# Fitting a Minibinder to the Surface of HPr

A protein surface that mixes nonpolar and charged side chains poses a double problem. A binder must shield the hydrocarbon from water while leaving the neighbouring charges solvated or suitably paired. The phosphocarrier protein HPr from Clostridia presented such a surface to a helical minibinder of 64 residues.

Target sequence: MIHMVSEKILVGSALGIHLRPAGAMCDTAVKFDSHITFTFKNKVVNAKSVISILASGVGCGDEITLIAEGPDEEEALKAVSESFRKALQD

Starting binder sequence: MSLEELLERIEREFGADDELVREVKRIVREYYEAGLGELDEETVLDQAREYLEEERRERRRRAQ

Modelled complex:
Amino acid sequence: MIHMVSEKILVGSALGIHLRPAGAMCDTAVKFDSHITFTFKNKVVNAKSVISILASGVGCGDEITLIAEGPDEEEALKAVSESFRKALQD
Amino acid sequence: MSLEELLERIEREFGADDELVREVKRIVREYYEAGLGELDEETVLDQAREYLEEERRERRRRAQ
């Protein structure tokens, strides 16, 4: 049985995942116990690591799949997704 | 530790003549110079280690 939740997010920002959305993602993700990652192309990226997020190479028009697995997975996915999407609009 | 000390430490641990290392150093510098860096340098060093170790492991796997 699979214990995880996921959400696809289109990165519509002209700058892609730059410092502000990367910070929003990791700063929010670290508050939760769940394992939080995203996939991009064939890579799994640690959403709690600002280095890994910024190094992922996700640009404008790319899509990622945010994944949370753990005891607070639904809350984590919602919070990280919301914070990340908000930061992408800025 | 200072930003320059952090960058030097990453270079010493992983080698200066490596494109992955150069990219990580650029990201670390950008993170702190943008003024939004809430993470302390030791945490960022740990994240850099994690990333570089995983990327090197992944590249070895693909090279078979």

All structures and binding effects here were computed, and only experiments could confirm them.

In the starting model, binder helices 2 and 3 and the loop between them lay against the target's L19, V50, I51, L54 and A55. Each candidate was made from, and compared with, the parent sequence, meaning the best design up to that point.

## 1. G35H

With G35H, the binder was predicted to bind the target less readily. Neither glycine nor histidine at this loop position held a lasting contact with HPr. Nearby, however, binder L36 left target L19 and binder L39 left target V50, although binder E38 also escaped the like charge of target D27. Glycine tolerates backbone angles that other residues resist, so replacing it may have reshaped the loop.

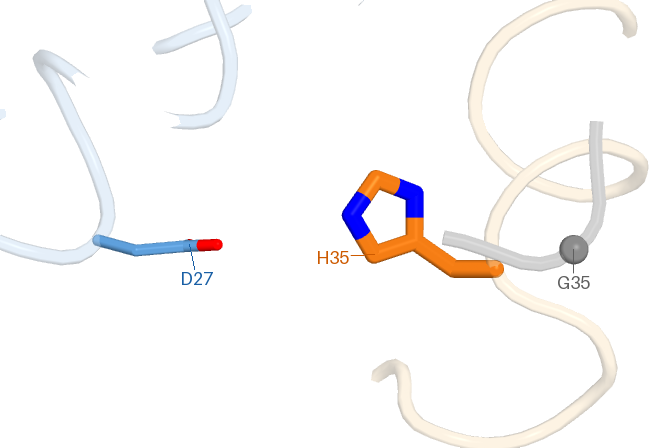
G35H near target D27, with the old binder laid onto the new pose, the old residue in gray, the new in orange and the target in blue. Here and below, any dashes link polar atoms that lie close in one sampled model; the description keeps to bonds found in a majority of the models.

## 2. I27V and E50Q

Where I27V and E50Q were made together, predicted affinity slipped. In the parent, I27 of helix 2 rested on target L54 and A55, and E50 of helix 3 hydrogen-bonded to target N46. The candidate could not be placed reliably. Valine offers less nonpolar surface and glutamine removes a charge, but their effects could not be separated.

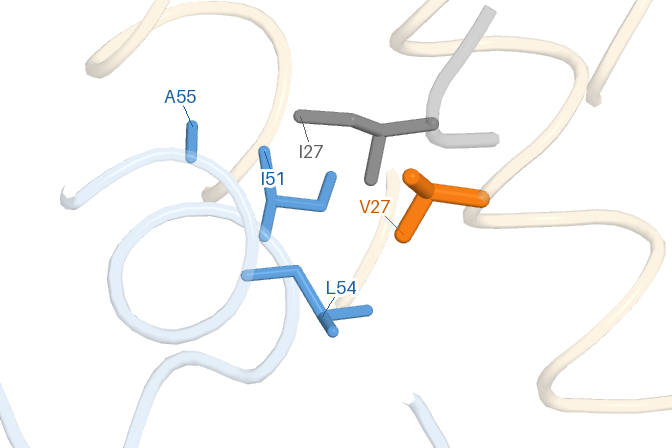
I27V beside target I51, L54 and A55.

## 3. E38H and Q47S

According to the prediction, the E38H/Q47S candidate bound worse than the parent sequence, and its position on HPr was uncertain. Binder Q47, in helix 3, had hydrogen-bonded to the backbone of target K48 and V50 while lying against S49 and I51. Serine was probably too short to do the same. Any relief from removing the loop's E38 charge near target D27 could not be judged separately.

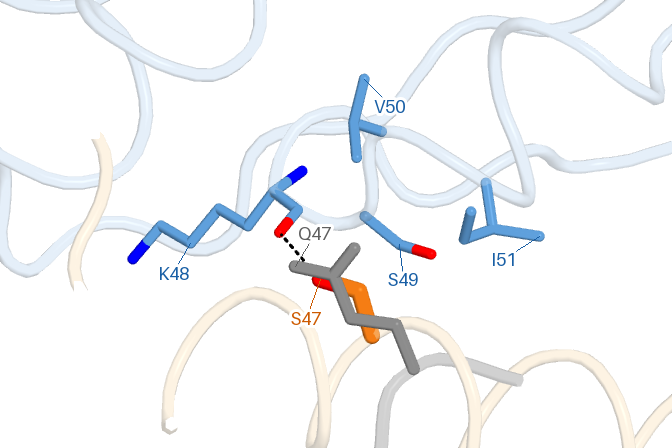
Q47S with target K48, S49, V50 and I51.

## 4. E23D

The E23D candidate and the parent sequence were predicted to bind about equally. E23, in helix 2, only grazed target A55, and the shorter aspartate kept the charge without holding any contact. Binder E50 also lost its hydrogen bond to target N46, which suggested that this bond contributed little. The parent was retained.

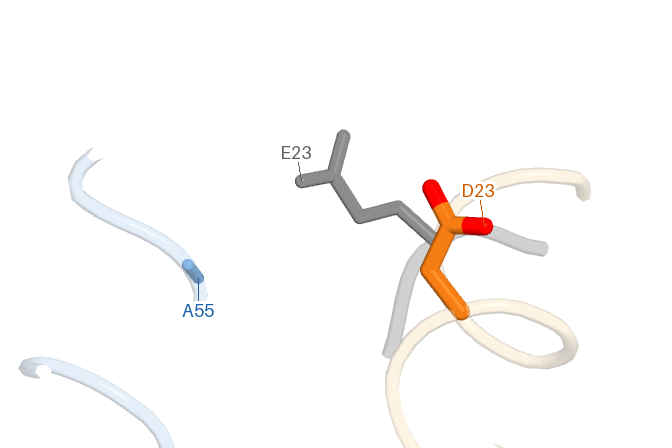
E23D near target A55.

## 5. E50F and E55R

Carrying E50F and E55R, the binder was expected to bind less readily. Both changes removed polar partners from helix 3, where E50 had hydrogen-bonded to target N46 and E55 had formed a salt bridge with target K43. Phenylalanine cannot replace that hydrogen bond, and arginine might repel the lysine. No dependable complex emerged, and neither change could be blamed alone.

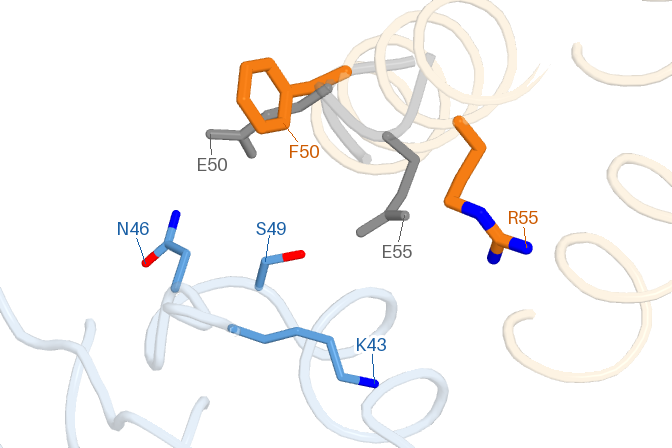
E50F and E55R with target K43, N46 and S49.

## 6. I27Y and A34S

When I27Y and A34S were introduced in helix 2, computed affinity climbed. Y27 covered target L54 and A55, as isoleucine had, but with a broad aromatic ring. S34 settled against target L19, which alanine had only brushed.

Elsewhere, binder Y31 gained a hydrogen bond to target D27, and binder L39 reached target V30. Binder L36, E50 and Y51 lost their contacts with target L19, N46 and S52, respectively. The gain may have reflected a better overall seating, and it could not be assigned to either change alone. This candidate became the parent sequence.

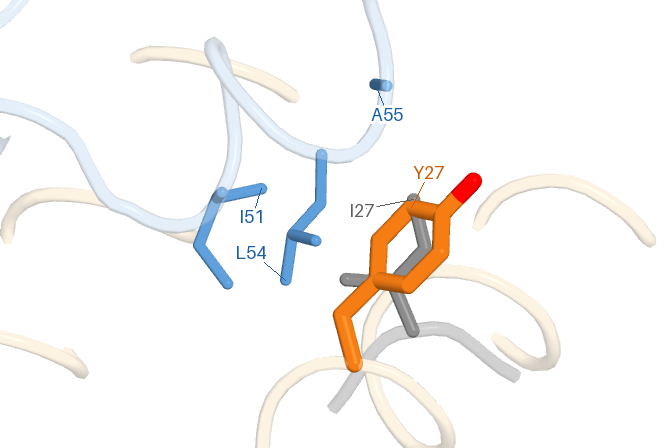
I27Y beside target I51, L54 and A55.

## 7. E23L

The model had the E23L candidate binding worse than the parent sequence. Neither residue at this helix 2 position engaged HPr consistently, and the only new contact was between binder Y31 and target D27. The contacts did not explain the decline, though a leucine with no partner to bury it against may be a poor substitute for a solvated glutamate.

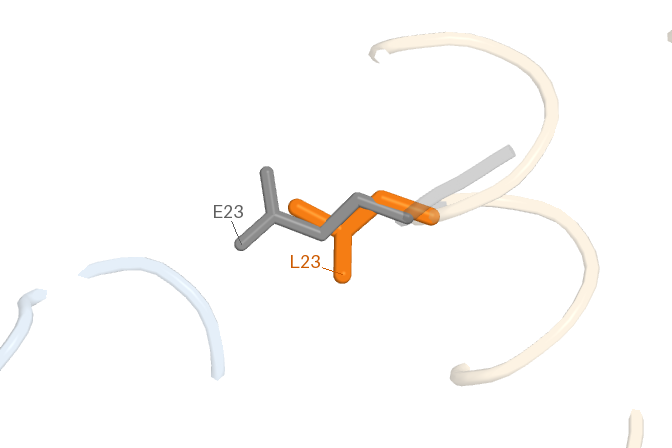
E23L, with no target residue close enough to draw.

## 8. G35H and V44I

Set against the parent sequence, the G35H/V44I candidate was predicted to bind far more weakly. Neither G35 in the loop nor V44 in helix 3 had a persistent target contact in this parent, and the candidate's placement was unreliable. G35H had already been unfavorable alone, so loop strain was plausible, but the added bulk at position 44 could also have contributed.

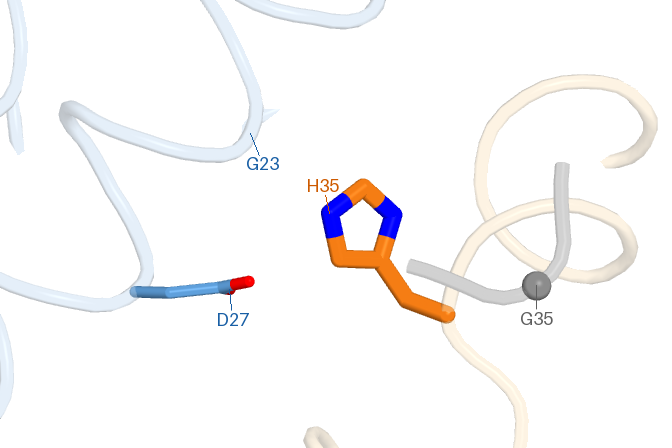
G35H near target G23 and D27, with the variant laid onto the earlier design's pose.

## 9. L36F

With L36F, the binder was predicted to bind much more readily. The loop leucine had only skimmed target R20 and D27, whereas phenylalanine lay against R20, G23 and D27. Because glycine has no side chain, G23 leaves an opening on the target helix. A flat ring probably suited that opening and the hydrocarbon portions of the charged residues beside it.

The surrounding contacts shifted too. Binder Y31 left target L19 and leaned on C26 and D27, while binder E30 took up contact with L19. The like-charge encounter between binder E38 and target D27 disappeared, as did the hydrogen bond from binder Q47 to the target V50 backbone. L36F joined I27Y and A34S in the parent sequence.

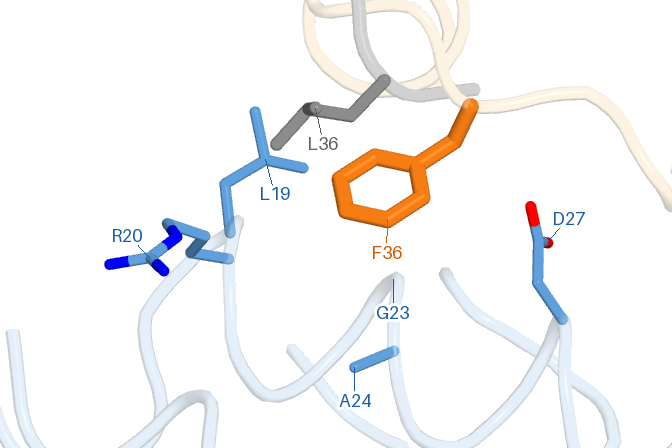
L36F among target L19, R20, G23, A24 and D27.

## 10. G35H

Where G35H was made in this new parent, predicted affinity fell steeply, and the model could not settle on a binding position. G35 had no regular contact of its own, but it directly preceded F36. The glycine may have allowed the turn that presented the ring to HPr.

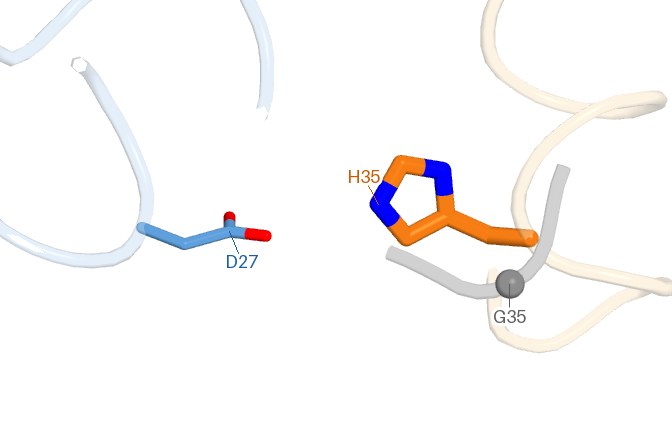
G35H near target D27.

## 11. E13R

By the prediction, the E13R candidate bound far worse than the parent sequence. E13 lay in helix 1 without a sustained target contact, and the candidate gave no trustworthy complex. Reversing a charge might have disturbed the binder's own electrostatics, but the interface offered no direct explanation.

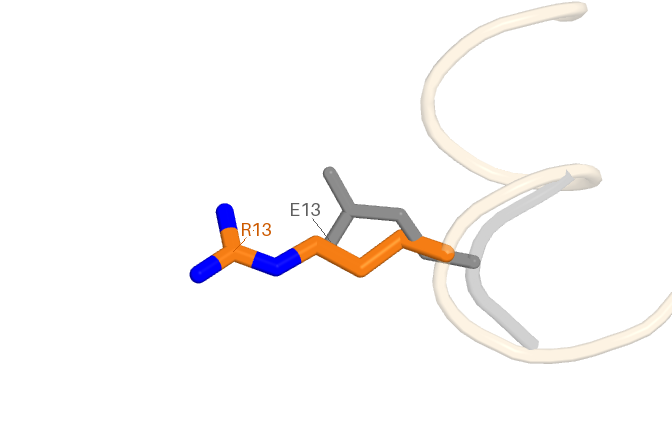
E13R, with no target residue within drawing range.

## 12. V44I

Compared with the parent sequence, the V44I candidate was computed to bind much more weakly. Both residues at this helix 3 position only grazed target I51. Binder Y31 moved from target C26 back to L19, and binder Q47 regained its hydrogen bond to the V50 backbone. The extra carbon may have nudged the helices toward their earlier arrangement, though these small shifts hardly accounted for so large a loss.

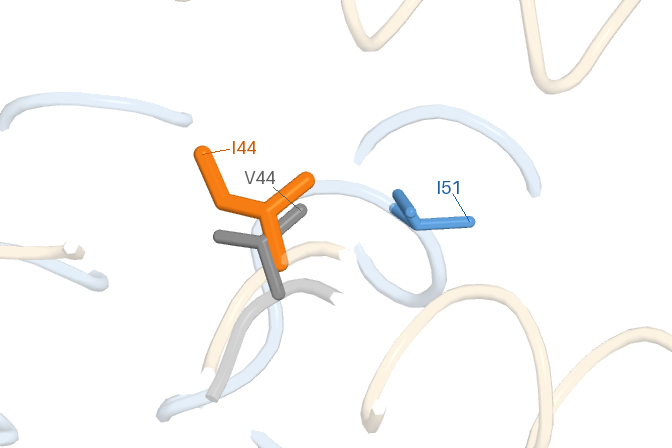
V44I beside target I51.

## 13. E13R and G35H

Given both E13R and G35H, the binder was expected to bind far less readily. Neither position had held on to the target in the parent, and the candidate's docking was doubtful. Each change had been strongly unfavorable alone in this parent, and combining them brought no rescue.

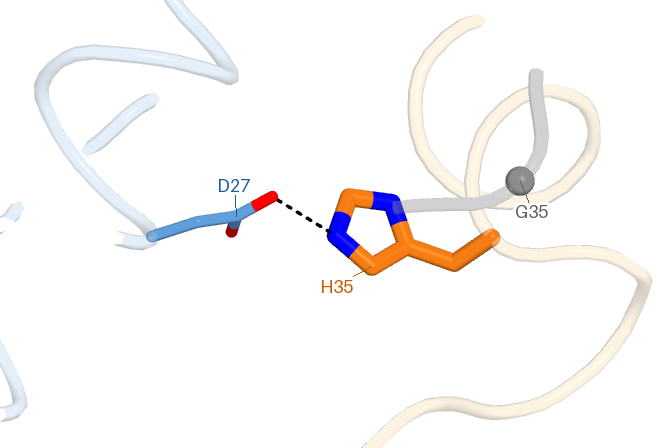
G35H and nearby target D27.

## 14. E23L

When E23L was made in the F36-containing parent, modelled affinity dropped sharply. Position 23 again stayed free of stable target contacts, while binder Q47 recovered its hydrogen bond to the target V50 backbone. The contacts left the loss unexplained. Since aspartate had been tolerated here in the starting design, the binder may have needed an acidic or at least polar residue.

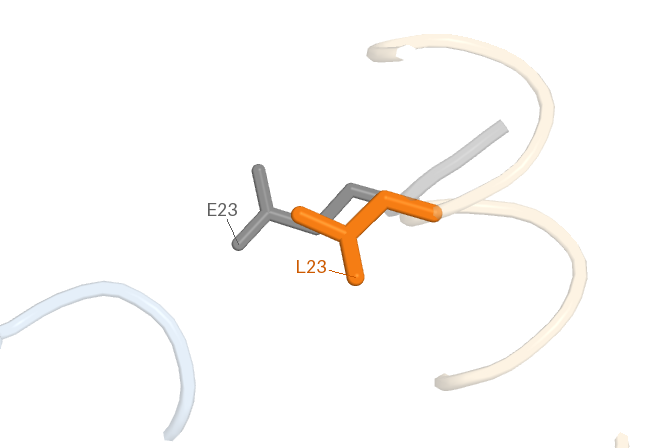
E23L, with no target residue near enough to appear.

## 15. V24H

The prediction put the V24H candidate far below the parent sequence in binding. V24, in helix 2, had nestled against target I51, a good match between branched hydrocarbon side chains. Histidine is larger and polar, and probably fitted poorly there. This remained an inference, because the candidate's orientation on HPr was unresolved.

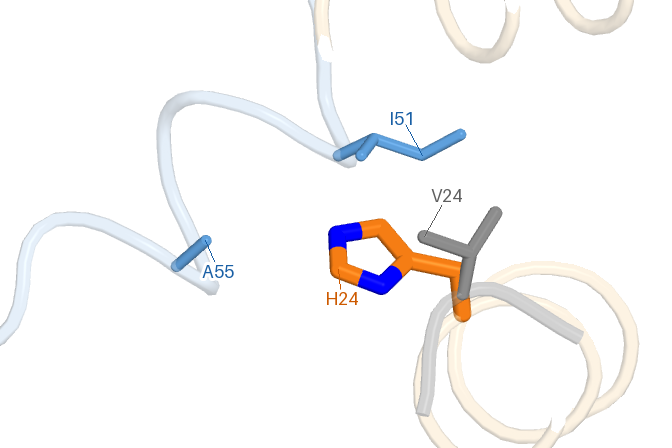
V24H beside target I51 and A55.

## 16. Q47M

Relative to the parent sequence, the Q47M candidate was predicted to bind much more weakly, with no reliable placement. Binder Q47 had hydrogen-bonded to the backbone of target K48 and rested against S49. Methionine has similar reach but lacks the amide. Together with the candidate containing Q47S, this suggested that the position needed both length and hydrogen-bonding ability.

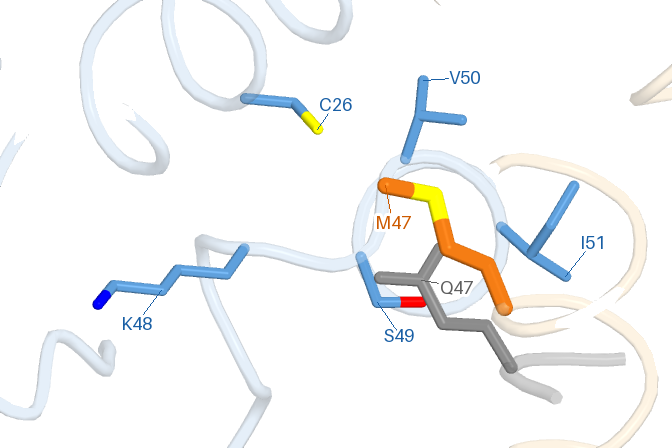
Q47M with target C26, K48, S49, V50 and I51.

## 17. E38S

With E38S, the binder was computed to bind far less readily. In the parent, E38 made a backbone hydrogen bond to target D27 and lay along D27 and K31. Serine still touched and hydrogen-bonded to D27 but did not reach K31.

The loop loosened around it: binder F36 lost its contact with target D27, G37 its backbone hydrogen bond to D27, and L39 its contact with target C26. Binder Q47 regained its bond to the target V50 backbone. The long acidic side chain, close to a target lysine, had probably helped to seat the whole loop.

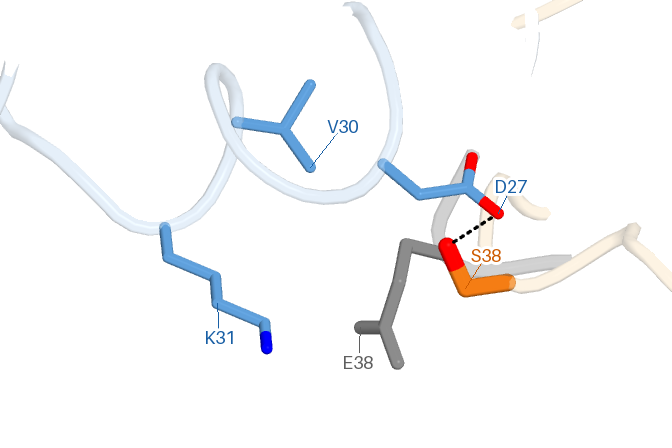
E38S with target D27, V30 and K31.

## 18. E5R and D40S

Where E5R and D40S were combined, predicted affinity fell a long way. Position 5 in helix 1 and position 40 in the loop made no enduring target contact before or after, so the interface did not explain the result. Both changes removed negative charge, and aspartates often stabilize the start of a helix, but neither effect was isolated.

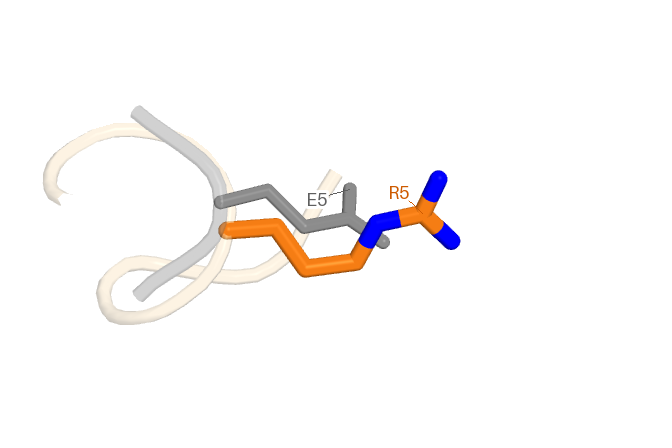
E5R, with no target residue close enough to show.

## 19. M1N and L3V

According to the model, the M1N/L3V candidate bound far worse than the parent sequence. Both positions, at the amino terminus and the start of helix 1, remained clear of steady involvement with HPr. Binder Q47 again picked up its hydrogen bond to the target V50 backbone, which did not explain a loss. Valine favors helices less than leucine does, so an effect on the binder's fold was possible but unproven.

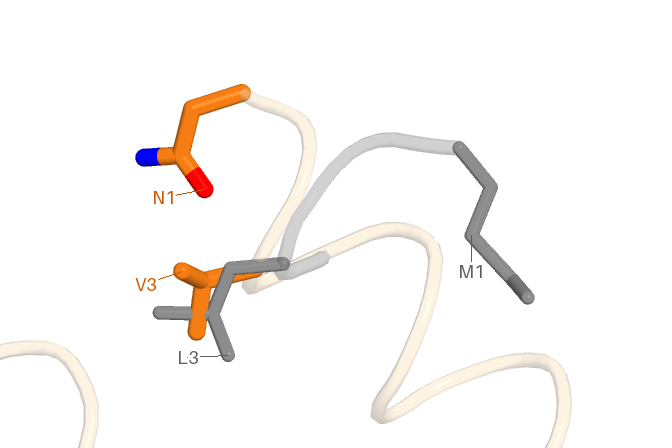
M1N and L3V, with the old binder laid onto the new pose and no target residue close enough to draw.

## What HPr asked of a binder

The best design was candidate 9, carrying I27Y, A34S and L36F. Its interface was modelled with confidence, and it was predicted to bind far better than the starting design.

Final binder sequence: MSLEELLERIEREFGADDELVREVKRYVREYYESGFGELDEETVLDQAREYLEEERRERRRRAQ

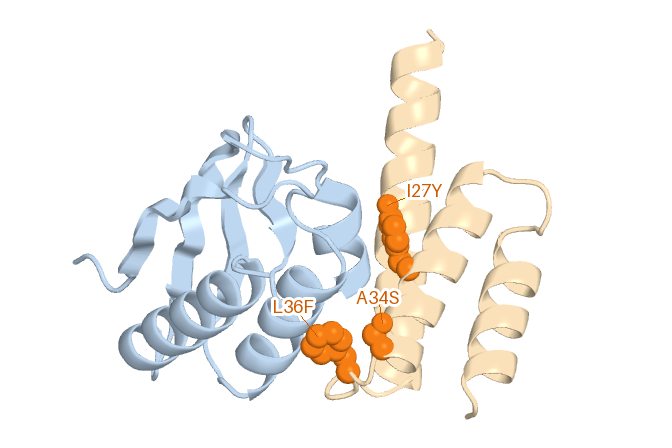
The final complex, with the target in pale blue, the binder in pale orange and the side chains that differ from the start as orange spheres.

The predictions favored nonpolar cover for the target's I51, L54 and A55, supplied by compact binder V24 and V28 and aromatic Y27 and Y51. Binder Y31 and L39 covered target C26 and V50, L39 also reached V30, and E30 and S34 bordered target L19. The clearest single gain came from an aromatic ring at binder position 36, over target G23 and between R20 and D27.

Among polar groups, the predictions favored hydrogen bonds to target D27 from binder Y31 and the backbone of G37 and E38, a long acidic side chain at position 38 beside target K31, and glutamine at position 47 for the target K48 backbone.

They disfavored histidine in place of binder G35 or V24, extra bulk at V44, serine at E38 and methionine at Q47. Leucine at E23 and arginine at E13 also fared poorly, so residues without a target contact were not necessarily free to vary. Several candidates regained a hydrogen bond and still lost predicted affinity, suggesting that the fit of the whole loop and its flanking helices mattered more than any one added bond.